The target is a rhodanese domain-containing protein from Saccharomycetales.

Target sequence: MSKPTVISPAILKSWLDSPSATLKVVVIDVRDEDRYGGHIRNSVNVPSSTFISAIPNLADQLQQTQARRIVFHCQLSQVRGPSCAGAYFRHIYGTPLQQEQEIYILQGGFSEWARQYGRENSVTENYKPQLYEQL

Starting minibinder: MLDFDKLSDEEMEVLLLRNPELMDGVFKYQRGEASRAELEEAIEKNRRRALKKGVSREQYDRAISRILKKWEERARQ

This is the structural model for those sequences.
């Protein structure tokens, strides 16, 4: 029984570039105001400020769509991302979803993703490099 | 060099929430796991760093106030 596992941007990139019908990947972006300036294409935004109350509905939606690889991230994946991934894992623990879903945390969050893939429109949308290249 | 005076409030909020110590303080405060005093300490540390980088005091204080107001309003819902 595995806790949320950290994966690199390169691993997530490879999953998005070669989608699997049986290992469907869903990216959960838990950023709040700081989602402005770019996001991973097709990611679902579930802001951390309301994440706990959103968990039951999110779990139902992910189950109904047969999501298998659930990848959580925030801006840096140091605070919000790990906390939300842990809370989601605790929700599915001891339920059938625990055996159906793999829970991941994207290393470095959107900031590291943007550094590597921010300008690749196939996997990143609405990127504003001025927010990521100067600070 | 980024021109902070030209950033929108939304862009400044992004830059502030990219700081892990500030983000940790805001998140814990919103969950009731930190006191207001602990949050203000995290803000003061982050503010000093932002001012050293060229963010004006007025711009910083406006952005942090907007973040806190939004998060407090969400907590009531």
């Amino acid at each position: 029984m595995s806790k949320p596992t950290v994966i690199s941007p390169a691993i997530l990139k490879s999953w998005l570039d070669s989608p699997s019908a049986t290992l469907k990947v869903v990216v959960i972006d838990v950023r709040d105001e700081d989602r402005y300036g770019g996001h991973i294409r097709n990611s679902v935004n579930v802001p951390s400020s309301t994440f706990i109350s959103a968990i039951p509905n999110l779990a139902d939606q992910l189950q109904q769509t047969q999501a298998r690889r659930i990848v959580f991230h925030c801006q840096l994946s140091q605070v919000r991302g790990p906390s939300c991934a842990g809370a989601y894992f605790r929700h599915i623990y001891g339920t059938p979803l625990q055996q159906e879903q793999e829970i991941y945390i994207l290393q470095g969050g959107f900031s590291e993703w943007a550094r590597q893939y921010g300008r690749e429109n196939s996997v990143t949308e609405n990127y504003k490099p001025q927010l990521y290249e100067q600070l | 060099m980024l021109d902070f005076d030209k950033l929108s409030d939304e862009e400044m909020e992004v830059l502030l929430l990219r700081n892990p110590e500030l983000m940790d303080g805001v998140f814990k405060y919103q969950r009731g796991e930190a006191s207001r005093a602990e949050l203000e300490e995290a803000i003061e540390k982050n503010r000093r760093r932002a001012l050293k980088k060229g963010v004006s005091r007025e711009q910083y204080d406006r952005a942090i106030s907007r973040i806190l107001k939004k998060w407090e309003e969400r907590a009531r819902q």

All structures and binding effects described here are computed, and however reasonable they look, none has been measured.

## Variant 1: The N-terminus

Met1→Gln + Leu2→Ile, in the binder's opening loop, leaves predicted binding essentially unchanged. Met1 only grazes the target's Gln134, and glutamine finds no lasting partner. Leu2 lies against the target's Gln134 and Leu135, while isoleucine keeps just Leu135. This tip of the binder seems to tolerate modest changes. The starting design remains the parent sequence, the best so far and the one that receives the next mutations.

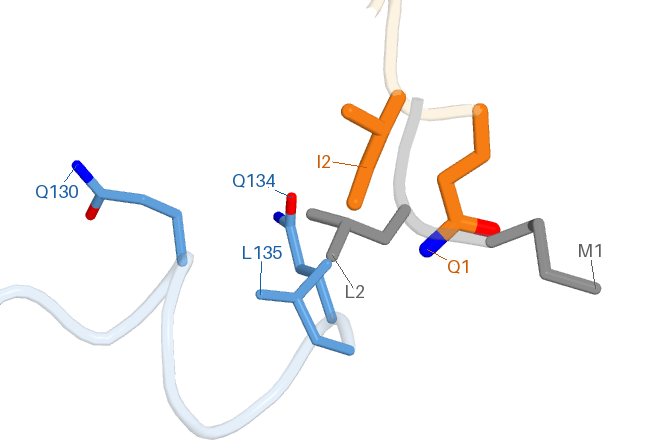
Leu2→Ile and Met1→Gln near the target's Gln130, Gln134 and Leu135, with old side chains in gray, new ones in orange and target residues in blue. Only one of the repeated predictions is pictured each time, with dashes for its possible hydrogen bonds; the description keeps to bonds found in a majority of the models.

## Variant 2: Positions 23 and 71

Met23→Gly + Trp71→Phe is predicted to destabilize the complex. In binder helix 2, Met23 rests against the target's Arg80, which glycine hardly reaches. In helix 4, Phe71 preserves tryptophan's contacts with the target's Asp32 and Ser49, but it has no ring NH to hydrogen-bond with Glu33. The binder's Gln30 also loses its hydrogen bond to the backbone of target Ser49. Either mutation could be responsible, and neither is kept.

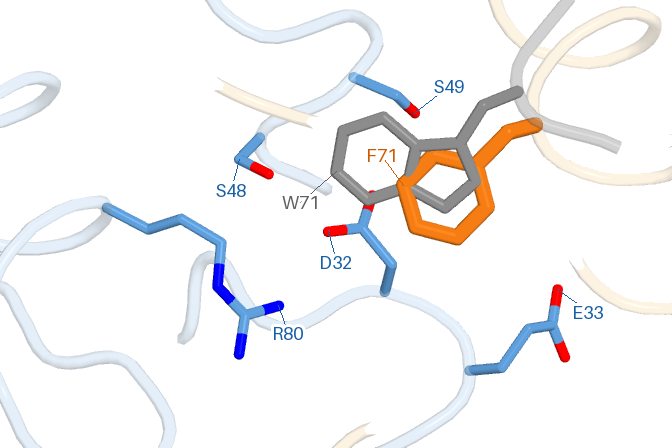
Trp71→Phe beside the target's Asp32, Glu33, Ser48, Ser49 and Arg80.

## Variant 3: Positions 15 and 24

Leu15→Phe + Asp24→Asn comes out ahead in the prediction. The contacts offer little explanation. Leu15, in helix 1, touches the target's Leu131 and Leu135, whereas phenylalanine has no consistent partner here. Asn24, in helix 2, sits against target Val79 just as aspartate does. Elsewhere on the binder, Arg31 gains contact with target Ile52, and Arg18 loses a hydrogen bond to the backbone of target Leu131. Both mutations enter the parent sequence.

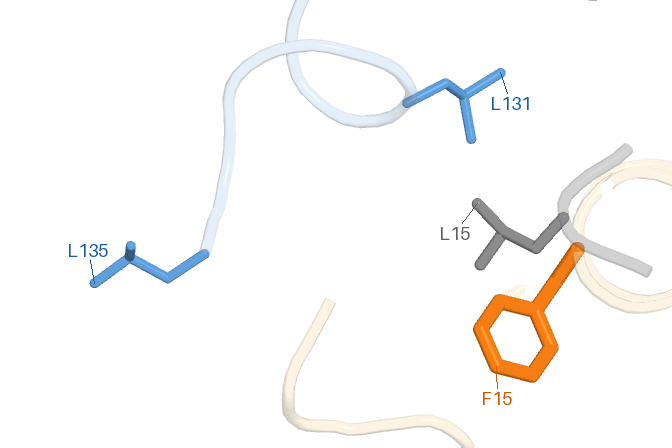
Leu15→Phe with the target's Leu131 and Leu135.

## Variant 4: Positions 14 and 23

With Val14→Asp + Met23→Leu, the design is expected to be a much weaker binder. It cannot be placed reliably on the target, so only the old contacts offer clues. Val14, in helix 1, lies against the target's Asp34 and Tyr36, and an aspartate there would put one negative charge beside another. Branched leucine may also fit less easily than methionine against target Arg80. The variant is dropped.

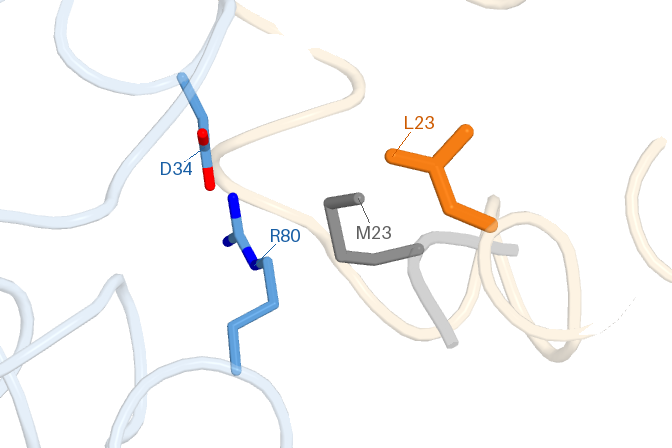
Met23→Leu, overlaid on the earlier design's pose, near the target's Asp34 and Arg80.

## Variant 5: Positions 11 and 23

Glu11→His + Met23→Thr falls behind the parent sequence in the prediction. Glu11, in helix 1, touches the target's Tyr36, a contact histidine does not maintain. Thr23 still reaches target Arg80, though the binder's Arg31 loses touch with target Ile52. Glycine, leucine and threonine at position 23 have now all appeared in losing pairs. That suggests methionine's long, flexible chain suits the site, although no variant tests it alone. The parent sequence stands.

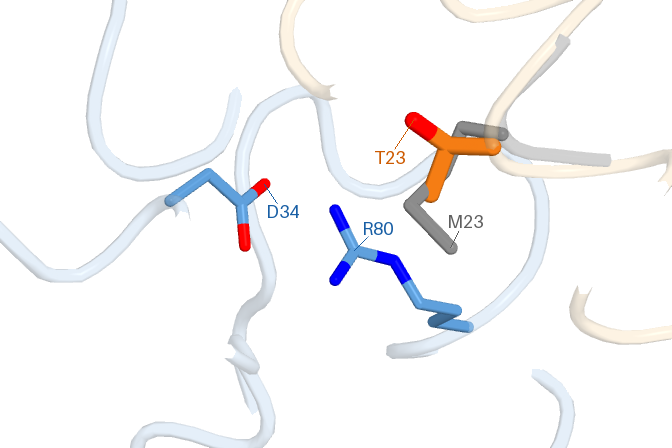
Met23→Thr next to the target's Asp34 and Arg80.

## Variant 6: Positions 18 and 59

Arg18→Ile + Gln59→Ser is predicted to destabilize the complex severely, and no dependable binding arrangement emerges. In the parent sequence, Arg18 extends from helix 1 to the target's Tyr132, while Gln59, in helix 4, has no regular contact with the target. Suspicion therefore falls on the short, branched isoleucine, though an effect of serine on the binder's own helix is possible. Both mutations are discarded.

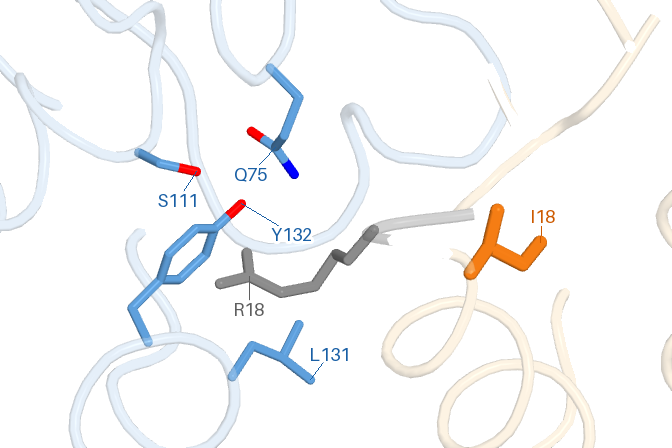
Arg18→Ile, superimposed on the earlier design's pose, among the target's Gln75, Ser111, Leu131 and Tyr132.

## Variant 7: Positions 10 and 27

Glu10→Asp + Phe27→Tyr comes out about level in the prediction. Neither acid at position 10, in helix 1, engages the target consistently. Phe27, in helix 2, nestles among the target's Ser48, Val79, Arg80 and Ser83. Tyrosine keeps those contacts and adds a hydrogen bond to Ser83, but the binder's Arg31 loses its own bond to that serine and its contact with target Ile52. One hydrogen bond apparently just replaces another, and the parent sequence is unchanged.

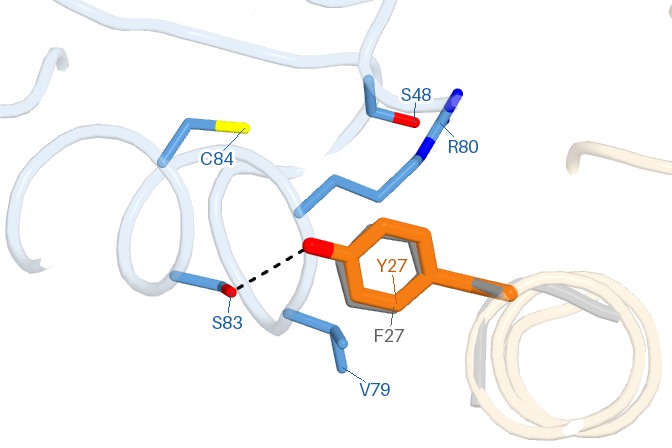
Phe27→Tyr amid the target's Ser48, Val79, Arg80, Ser83 and Cys84.

## Variant 8: Positions 14 and 26

Val14→Ala + Val26→Leu is predicted to stabilize the complex. Ala14 retains valine's contact with the target's Tyr36 but gives up Asp34, which the binder's Met23 now touches. The binder's Arg74 also gains a hydrogen bond to target Ser49. Position 26, in helix 2, has no persistent target contact before or after. A smaller residue at 14 may let the binder settle more closely, and both alanine and leucine favor helices more than valine does. The pair is carried forward.

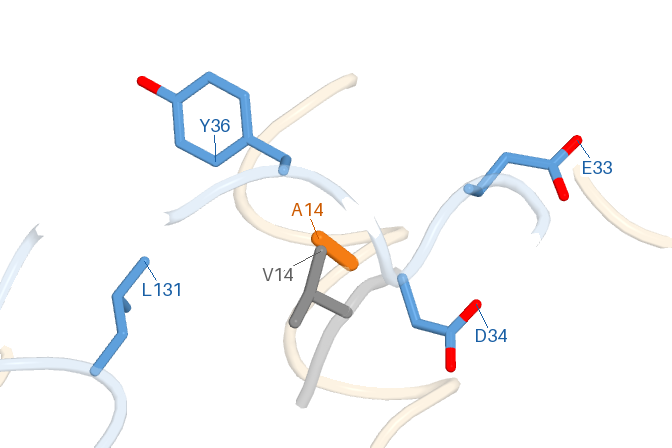
Val14→Ala facing the target's Glu33, Asp34, Tyr36 and Leu131.

## Variant 9: Positions 24 and 70

Asn24→Tyr + Lys70→Ser yields what is expected to be a weaker binder. Tyr24 stays against the target's Val79 and adds a hydrogen bond to Gln78, but the binder's Met23 loses target Asp34. In helix 4, lysine and serine alike only brush target Glu33, although the swap removes a positive charge near that acid. The new hydrogen bond evidently does not cover the pair's costs, and the variant is set aside.

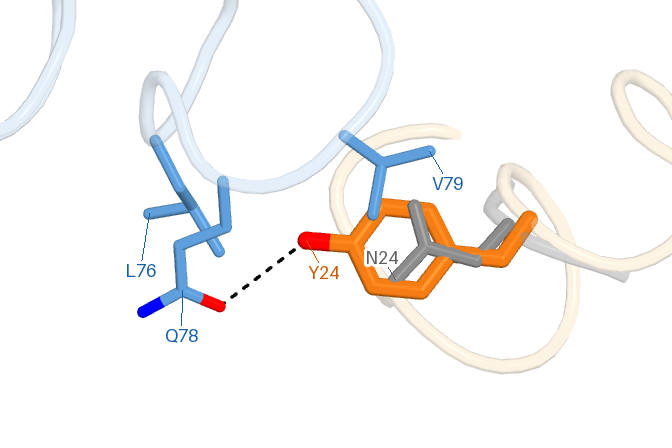
Asn24→Tyr alongside the target's Leu76, Gln78 and Val79.

## Variant 10: Positions 27 and 74

Phe27→Tyr + Arg74→Phe comes out behind in the prediction. Tyr27 again takes over the hydrogen bond to target Ser83 from the binder's Arg31. Arg74, in helix 4, forms a salt bridge with the target's Glu33 and a hydrogen bond with Ser49. Phenylalanine touches Ser49 and Thr50 but can make neither polar interaction. Since Tyr27 was part of a neutral pair earlier, losing the arginine is the likelier cause. Neither mutation is retained.

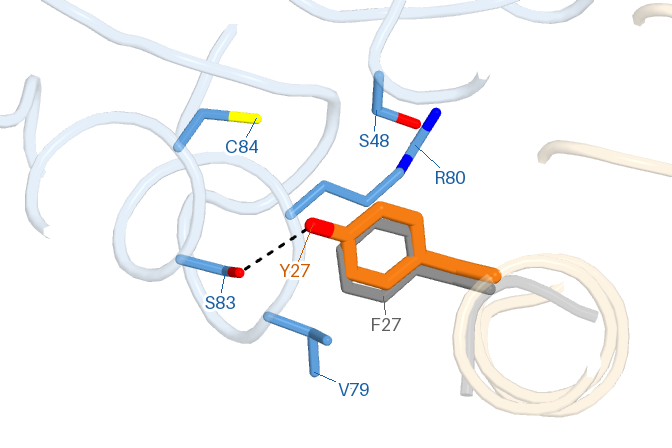
Phe27→Tyr surrounded by the target's Ser48, Val79, Arg80, Ser83 and Cys84.

## Variant 11: Positions 24 and 27

For Asn24→Ile + Phe27→Trp, the prediction is a sharply destabilized complex. Ile24 touches the target's Val79, as asparagine does. Trp27 keeps the target's Val79, Arg80 and Ser83 but loses Ser48. Nearby, the binder's Arg31 loses its hydrogen bond to target Ser83, and Met23 parts from target Asp34. The larger ring, the branched isoleucine or both may disturb how helix 2 sits. The parent sequence stays as it is.

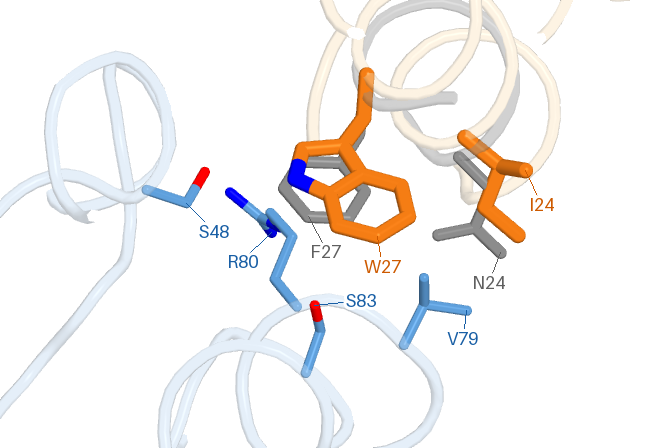
Phe27→Trp and Asn24→Ile against the target's Ser48, Val79, Arg80 and Ser83.

## Variant 12: Positions 18 and 70

Arg18→Ile + Lys70→Tyr lands far behind in the prediction. Ile18 keeps arginine's contacts with the target's Leu131 and Tyr132 and adds Leu135, while Tyr70, like lysine, scarcely meets target Glu33. These contacts do not account for the drop. Still, Ile18 has now appeared in two large losses with different companions, which hints that branching next to the backbone suits this site poorly. The variant is rejected.

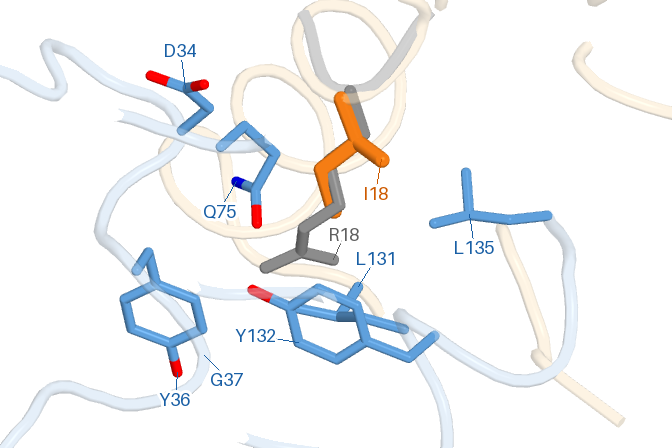
Arg18→Ile with target residues including Asp34, Tyr36, Gln75, Leu131, Tyr132 and Leu135.

## Variant 13: Positions 2 and 24

Leu2→Tyr + Asn24→Asp is expected to make a stronger binder. Leu2 only skims the target's Gln130 and Leu131, whereas tyrosine lies against Leu135, joined by the binder's Phe4. The two rings may help cover that hydrophobic side chain. Position 24 returns to its original aspartate and still touches target Val79, suggesting that asparagine was not essential to the gain in variant 3. This becomes the parent sequence.

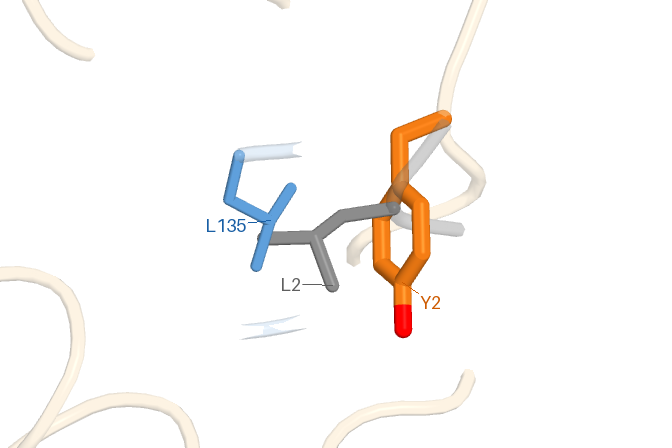
Leu2→Tyr by the target's Leu135, with the old binder overlaid on the new pose.

## Variant 14: Positions 4 and 31

Phe4→Leu + Arg31→Met destabilizes the complex, according to the prediction. In the opening loop, the smaller Leu4 fails to hold phenylalanine's contact with the target's Leu135. In helix 2, Met31 touches target Ile52 but cannot reproduce arginine's hydrogen bond to Ser83. Each mutation gives something up, so the cost cannot be assigned to just one, and both are left behind.

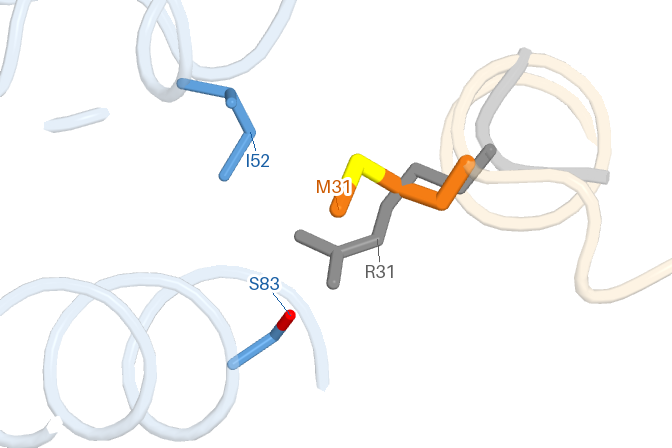
Arg31→Met near the target's Ile52 and Ser83.

## Variant 15: Positions 18 and 74

The Arg18→His + Arg74→Asn variant is expected to be a weaker binder. His18 keeps contact with the target's Tyr132, hydrogen-bonds to it and also touches Asp34, but the binder's Tyr2 and Phe4 both lose target Leu135. Asn74 preserves the hydrogen bond to target Ser49, yet is uncharged and gives up the salt bridge with Glu33. As in variant 10, that bridge looks worth protecting. The parent sequence is retained.

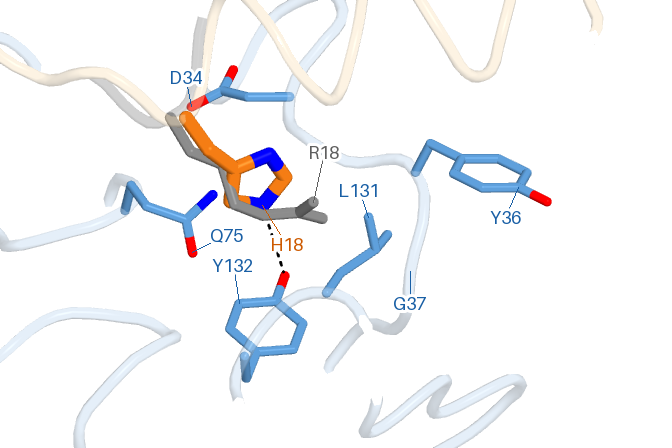
Arg18→His with target residues including Asp34, Tyr36, Gln75, Leu131 and Tyr132.

## Variant 16: Positions 17 and 18

Leu17→Ala + Arg18→Met moves ahead of the parent sequence in the prediction. In helix 1, Ala17 keeps leucine's contact with the target's Glu33 and adds Asp34. Met18 holds on to target Tyr132 and also reaches Gln75 and Leu135. Like arginine, and unlike isoleucine or histidine, it is long and flexible, so shape may matter more than charge here.

The binder's Tyr2 and Phe4 lose target Leu135, but Tyr2 and Phe15 now meet Gln134. Binder Asp24 forms a salt bridge with target Arg80, and binder Glu13 no longer sits close to the like-charged Glu33. Both mutations are kept, and the credit goes to the pair.

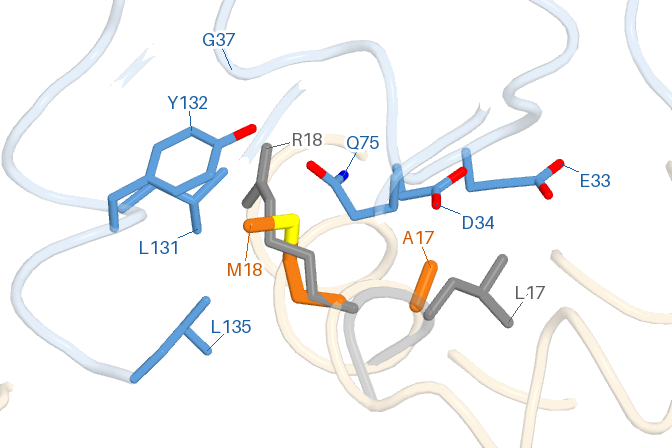
Arg18→Met and Leu17→Ala with target residues including Glu33, Asp34, Gln75, Leu131, Tyr132 and Leu135.

## What the predictions favor

Variant 16 is the best design overall and is expected to be a much stronger binder than the starting one. It carries Leu2→Tyr + Val14→Ala + Leu15→Phe + Leu17→Ala + Arg18→Met + Val26→Leu.

Final sequence: MYDFDKLSDEEMEAFLAMNPELMDGLFKYQRGEASRAELEEAIEKNRRRALKKGVSREQYDRAISRILKKWEERARQ

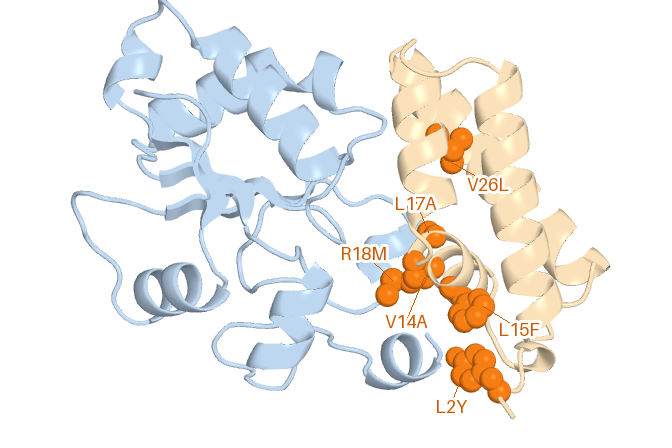
The final complex, with the target in pale blue, the binder in pale orange and side chains that differ from the start as orange spheres.

Because the mutations come in pairs, preferences at single positions are inferences. In helix 1, the predictions favor small residues at 14 and 17, facing the target's Glu33, Asp34 and Tyr36, and a long, flexible methionine at 18, reaching toward its Tyr132 and Leu135. Aromatic rings at binder positions 2 and 15 meet the target's C-terminal end around Gln134.

In helix 2, they favor methionine at 23 and a phenylalanine-sized ring at 27, both against target Arg80, with a small polar residue at 24, where aspartate can pair with that arginine. Binder Gln30 hydrogen-bonds to the backbone of target Ser49. Arg31 is less settled, as it ends up near the target's like-charged Arg90. In helix 4, Trp71 and Arg74 supply a hydrogen bond and a salt bridge to target Glu33.

The predictions argue against an acid at 14, isoleucine at 18, shorter side chains at 23, bulky hydrophobic residues at 24 and tryptophan at 27. They also discourage replacing Trp71 or Arg74 with residues that cannot make those polar bonds to the target's Glu33.